Scientist: The target is single-stranded DNA-binding protein: MAMATLNKVTLIGYLGRDPERRTTAAGDAVAQFTLATTENWRDKATGEKKQSTEWHRVVLYRKLAEIAGEYLKKGSLVYVEGRLQSRKWVGKDEQERITVEIVADDLRMLGAKPAQHEEAPAAETAEGSDANGTAKDNESRAHRYDFEDDAIPF

The starting design is an 81-residue minibinder: GLEERFKALYDEFVDAAEEFEEFEKREPNSEKARELRILMEIALIFAMHVKEAIKKGALTEKQLKLFEADLERFKKLLAAQ

Predicted structure:
Amino acid sequence: MAMATLNKVTLIGYLGRDPERRTTAAGDAVAQFTLATTENWRDKATGEKKQSTEWHRVVLYRKLAEIAGEYLKKGSLVYVEGRLQSRKWVGKDEQERITVEIVADDLRMLGAKPAQHEEAPAAETAEGSDANGTAKDNESRAHRYDFEDDAIPF
Amino acid sequence: GLEERFKALYDEFVDAAEEFEEFEKREPNSEKARELRILMEIALIFAMHVKEAIKKGALTEKQLKLFEADLERFKKLLAAQ
Repeated sequence: MAMATLNKVTLIGYLGRDPERRTTAAGDAVAQFTLATTENWRDKATGEKKQSTEWHRVVLYRKLAEIAGEYLKKGSLVYVEGRLQSRKWVGKDEQERITVEIVADDLRMLGAKPAQHEEAPAAETAEGSDANGTAKDNESRAHRYDFEDDAIPF
Repeated sequence: GLEERFKALYDEFVDAAEEFEEFEKREPNSEKARELRILMEIALIFAMHVKEAIKKGALTEKQLKLFEADLERFKKLLAAQ
């Protein structure tokens, strides 16, 4: 009897750098970027404004990687949906180390197009960006990149 | 060959990653530690794609040079004061 499970992550945040782009041995596009999510609150004891930023590693494959590499840059605001994947690697001290990444299944660009302010004004509004349709047809969601250092005698 | 060169570079990467871990323990919330973690993770992800290419007999000079560049960015920041 198989049990139902769920492995899903949903994030909205800003890119910390331009995406890094590569090609796999099979010729598929792969991209990686970091995504910042920031929480703001006020400390009730001191009244001081507080901020905490979490950095997420996002990996994208195939069409999503191409879209990310072509259209995203540092500071882009995006919606990301995907799953957690752990990767293991072993250092020379034989200690196993684990890194965690988010393999994207869906990516949506949410950023506003920068506005040129021709008037000194009302800080009313930059025009909204063209929030693009979803790049849903991608093979990234099915990509099973198992990385076991122990399987390769390095 | 290309595989032997990758193995040497990967050993350098592991050494640098271990040195970074010691730096991170001393300065866990610094901007430098945050930047170093990003660079290390970029190098690690693309090192794993190089390993996949080796398994398939498809490693190229371009892929290896890109990994080498990733490693050098990481090591350069790690060495900066």

How does it sit?

Colleague: All the structures and outcomes here are computed, and none is measured in a laboratory. The binder's second helix lies across the target's strands, with I38, E41, I42 and F46 meeting target T34, R57, E20 and R22, respectively. Its first helix covers target W89, K92 and R97, and its third pairs charges with target E20 and R22. It also touches the target's tail, between Y145 and F154.

Scientist: What does M48E do in the second helix?

Colleague: It scores level with the start, which remains the current lead. Methionine touches target R87, Y145 and F147, while glutamate keeps only R87. Its negative charge may offset the lost tail contacts.

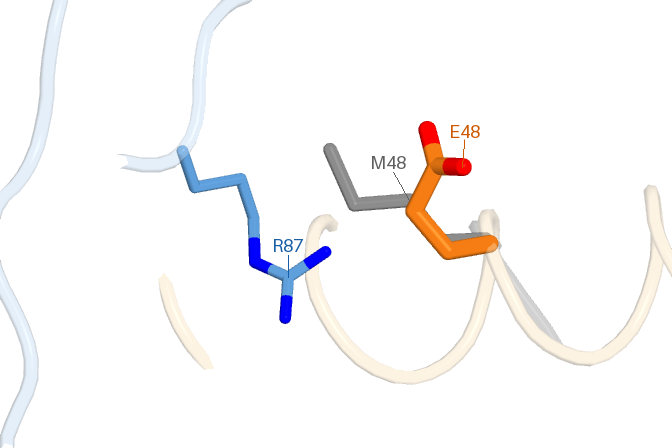
M48E near target R87, with the old binder overlaid on the new pose, the old side chain gray, the new one orange and target residues blue. Here and below, any dashes link polar atoms that lie close in one sampled model; the text counts only contacts that most of the models share.

Scientist: And E41N, in the same helix?

Colleague: That mutant scores far below the start. It removes a salt bridge to target R57, which may anchor this arrangement, and no reliable pose emerges.

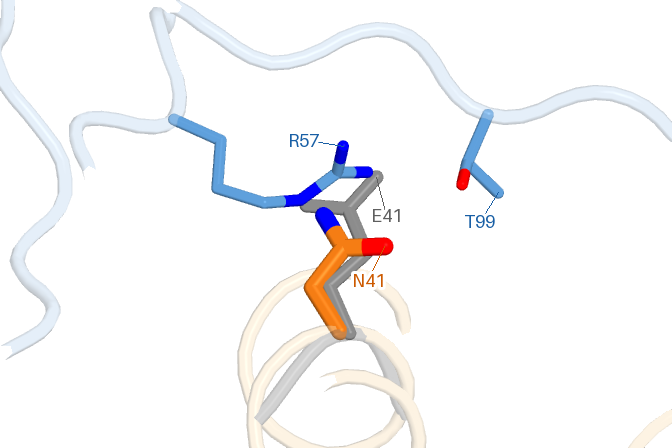
E41N overlaid on the earlier pose, with target R57 and T99.

Scientist: What about E35R/R37Q/E41N, all in that helix?

Colleague: It scores far above the start and becomes the current lead. The binder shifts, and its N41 hydrogen-bonds to target Q32, T99 and E101. Binder Q37 hydrogen-bonds to target R57, where R37 has no stable partner. Binder R35 touches target R17, although like charges replace a salt bridge. Since E41N fares badly alone, its surroundings matter. Perhaps glutamine takes over the hold on R57, but no single mutation can take the credit.

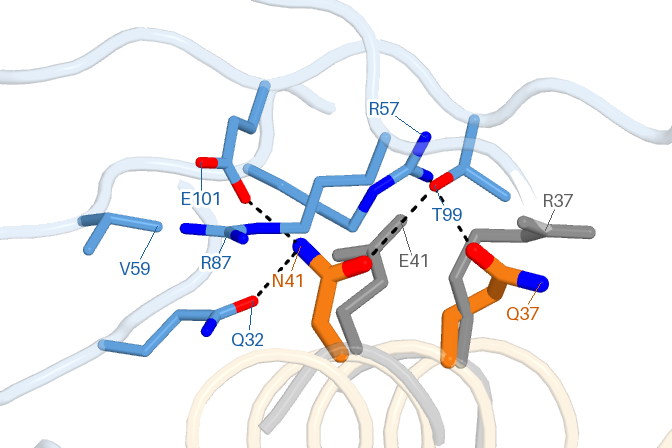
E41N and R37Q, with the old binder overlaid on the new pose, among target Q32, R57, T99 and E101.

Scientist: How does D15Y/K51L/K55R compare?

Colleague: It lands far below the current lead. In the first helix, tyrosine gives up the salt bridge to target K92. The two second-helix positions have no lasting target contact before or after, so the contacts may tell only part of the story.

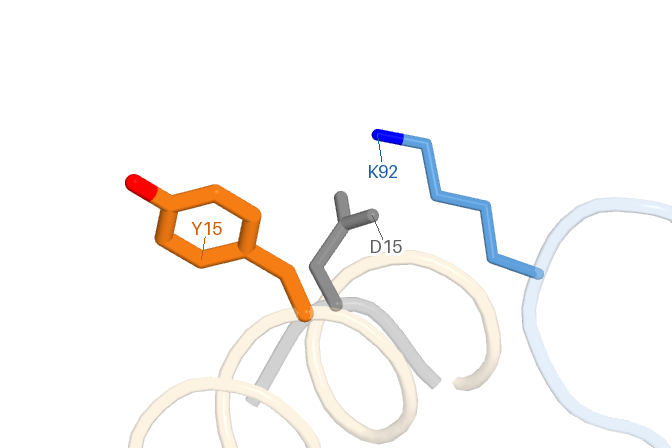
D15Y with target K92.

Scientist: What happens with M40V/K55H in the second helix?

Colleague: This pair scores far below the current lead. Binder M40 grazes target W89 and T99, which the shorter valine does not, and position 55 stays unengaged. Binder E18 also loses its packing against target W89 and K92. Valine's poorer fit to helices might contribute.

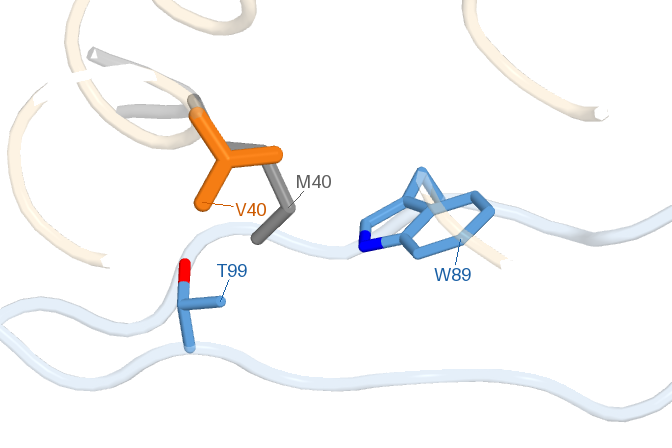
M40V with target W89 and T99.

Scientist: And R34K/L39I/L66G?

Colleague: It falls far below the current lead. In the second helix, position 34 lets go of target W55, and position 39 loses light contact with target E20 and R22. In the third, leucine rests against target T24 and A25, whereas glycine only brushes target R22. Lost packing and a more flexible helix are both plausible causes.

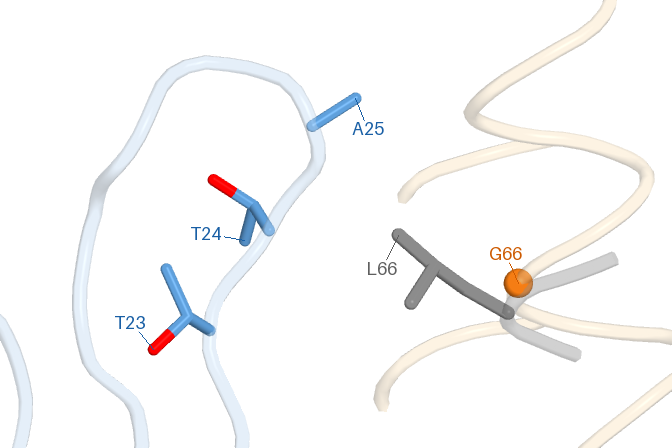
L66G with target T23, T24 and A25.

Scientist: What of E18Y/D70Q, in the first and third helices?

Colleague: The mutant scores far below the current lead, and its placement is uncertain. Binder E18 normally touches target W89 and hydrogen-bonds to the backbone of target K92, while binder D70 forms a salt bridge with target R22. Either replacement could be costly.

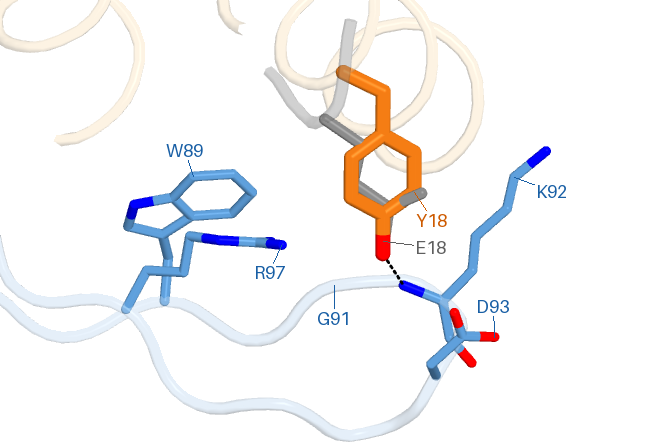
E18Y with target W89, K92, D93 and R97.

Scientist: And D70T by itself?

Colleague: That also comes in far below the current lead, without a dependable pose. Neutral threonine cannot form the salt bridge to target R22, suggesting that the negative charge matters here.

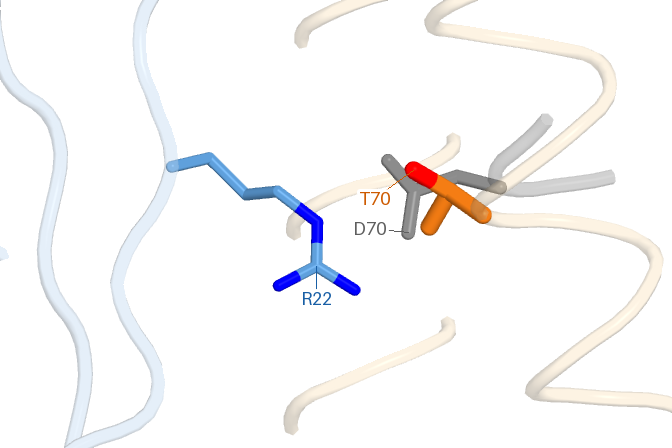
D70T with target R22.

Scientist: How does F46E fare in the second helix?

Colleague: It scores below the current lead. Phenylalanine lies against target R22 and T24, but glutamate finds no stable partner and the binder shifts. Despite the nearby arginine, this spot seems to prefer a broad nonpolar surface to a charge.

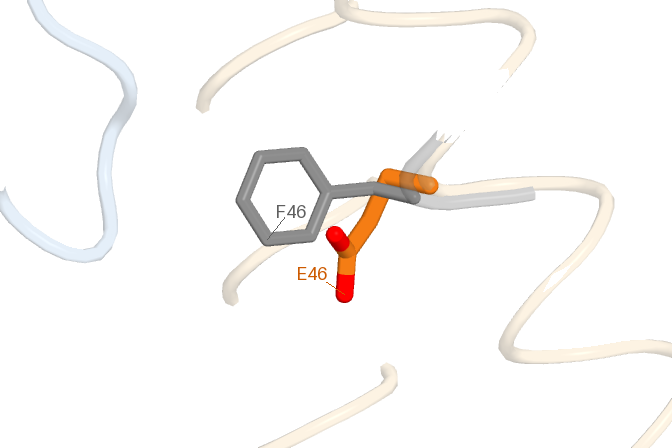
F46E, with the old binder overlaid on the new pose and no target residue close enough to draw.

Scientist: What about Q37Y/N41R/L66Y?

Colleague: It scores far below the current lead, with no trustworthy pose. Larger side chains replace the binder's hydrogen-bonding Q37 and N41, along with the leucine against target T24 and A25. Crowding, or repulsion from target R57 and R87, could be responsible.

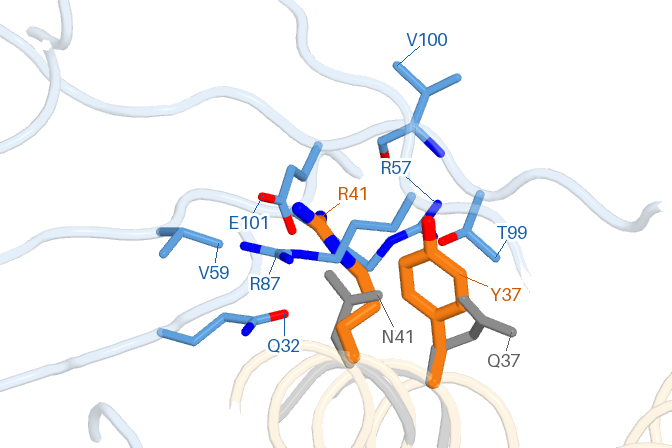
N41R and Q37Y overlaid on the earlier pose, with target Q32, R57, R87 and E101.

Scientist: And E21W in the first helix?

Colleague: This one ends up below the current lead. Tryptophan still touches target W89 and R97 but loses the salt bridge to R97, and binder E18 slips off W89. Aromatic bulk apparently does not make up for the charge pair.

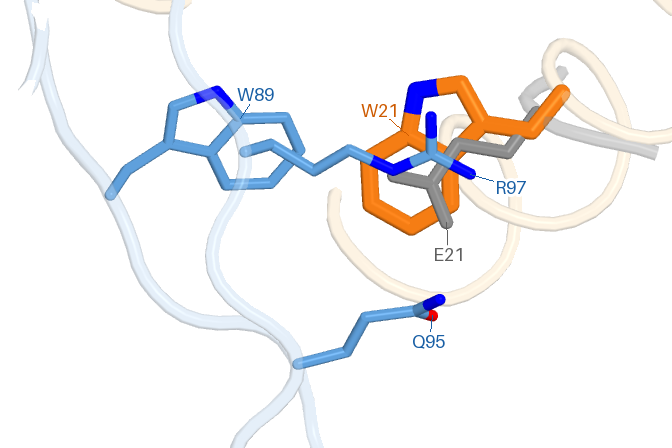
E21W with target W89, Q95 and R97.

Scientist: Where does K7F/Y10W/K51I come out?

Colleague: Far below the current lead, with its position on the target unresolved. Beforehand, first-helix Y10 only skims target W89, and binder K7 and K51 have no persistent partners there. The contacts do not explain the drop.

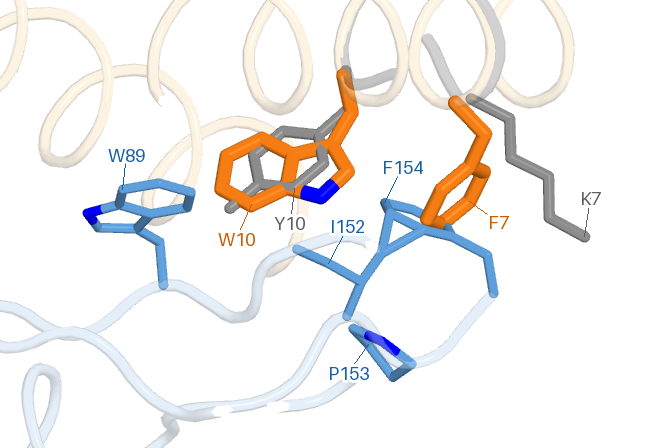
Y10W and K7F overlaid on the earlier pose, with target W89, I152, P153 and F154.

Scientist: What does L39A/N41V/L44M do in the second helix?

Colleague: It scores about even with the current lead and is not kept. The binder shifts, and position 41 trades its hydrogen bonds for contact with target R87. Methionine adds target K88 to leucine's partners, R87 and W89, while position 39 stays marginal. New packing may compensate for the lost polar bonds.

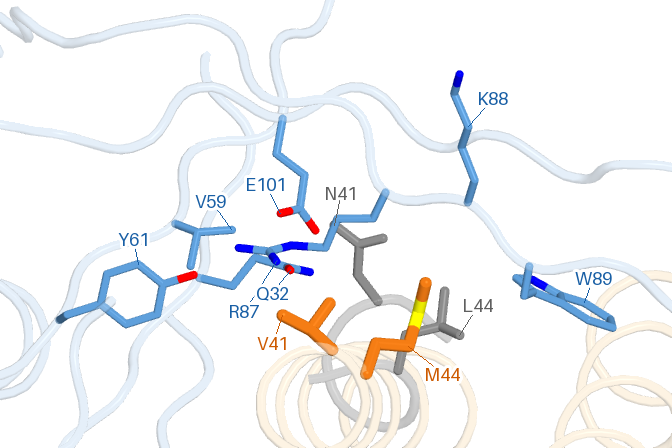
N41V and L44M with target Q32, R87, K88, W89 and E101.

Scientist: And R34M/K51V, in that same helix?

Colleague: The pair scores below the current lead. Binder position 34 moves from target W55 to target R17 as the pose changes, and position 51 remains out of contact. Arginine can lie flat against tryptophan, so losing that pairing may hurt, though neither mutation is isolated.

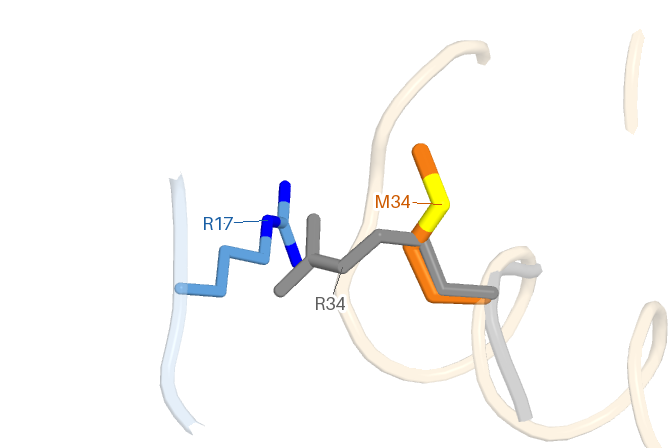
R34M near target R17, with the old binder overlaid on the new pose.

Scientist: What does M48E do on the current lead?

Colleague: Here it scores above the current lead and takes its place. Both side chains make only glancing contact with target R87 in this comparison. Attraction to that arginine is a reasonable guess, and methionine now has no tail contacts to lose, which could explain the difference from the earlier tie.

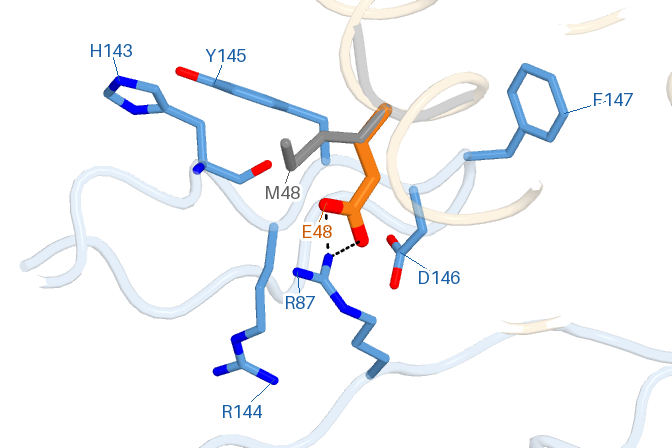
M48E with target R87, Y145 and F147.

Scientist: How about D15Q in the first helix?

Colleague: It scores on a par with the current lead, so aspartate stays. The salt bridge to target K92 dwindles to a light touch. That bridge seems dispensable, so its loss alone is unlikely to explain D15Y/K51L/K55R.

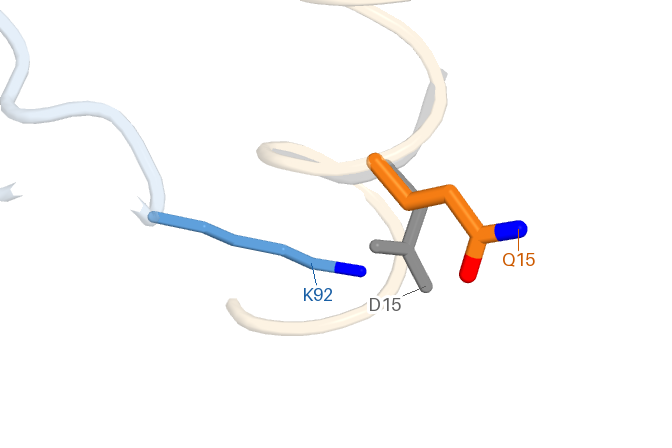
D15Q with target K92.

Scientist: And I38V/I42F in the second helix?

Colleague: This mutant scores above the current lead and is carried forward. Valine gives up isoleucine's contacts with target F33, T34 and R57, keeps E20 and Q32, and gains a backbone hydrogen bond to Q32. Phenylalanine retains target E20, R22 and Q32 and also reaches V30 and A31. The smaller residue may make room for the ring one turn away, but their effects are not separated.

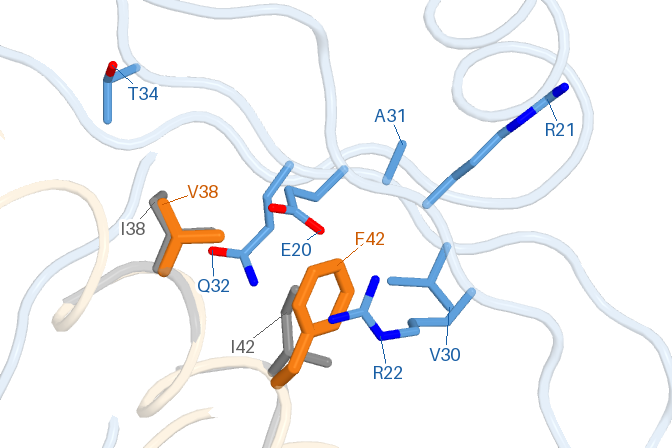
I42F and I38V with target E20, R22, V30, A31 and Q32.

Scientist: Which design is best overall?

Colleague: The one carrying E35R/R37Q/I38V/E41N/I42F/M48E, which scores far above the start: GLEERFKALYDEFVDAAEEFEEFEKREPNSEKARRLQVLMNFALIFAEHVKEAIKKGALTEKQLKLFEADLERFKKLLAAQ

Its interface is confidently predicted, with binder E48 now forming a salt bridge to target R87, and binder N41 hydrogen-bonding to target Q32, R87 and E101.

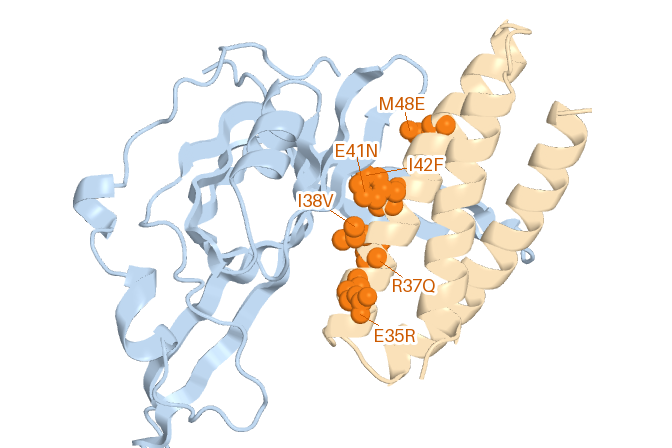
The final complex, with the target pale blue, the binder pale orange and side chains that differ from the start as orange spheres.

Scientist: So what does this target want from a binder?

Colleague: The predictions favor a second helix that fits the target's strands with neutral polar and nonpolar side chains. Binder Q37 and N41 suit the center when introduced with R35, although valine at 41 is tolerated alongside A39 and M44. The V38/F42 pair and aromatic F46 cover the region around target R22 and Q32. Acidic residues are favored opposite three target arginines: binder D70 at R22, E21 at R97 and E48 at R87. Binder E18, R34, M40 and L66 look worth keeping, though that evidence comes from combined mutations.

The predictions argue against removing the charge at binder position 70 or 21, putting an acid at 46, introducing N41 alone, or enlarging 37, 41 and 66 together. They favor judging neighbors as a group, since the same mutation can fare differently once the residues around it change.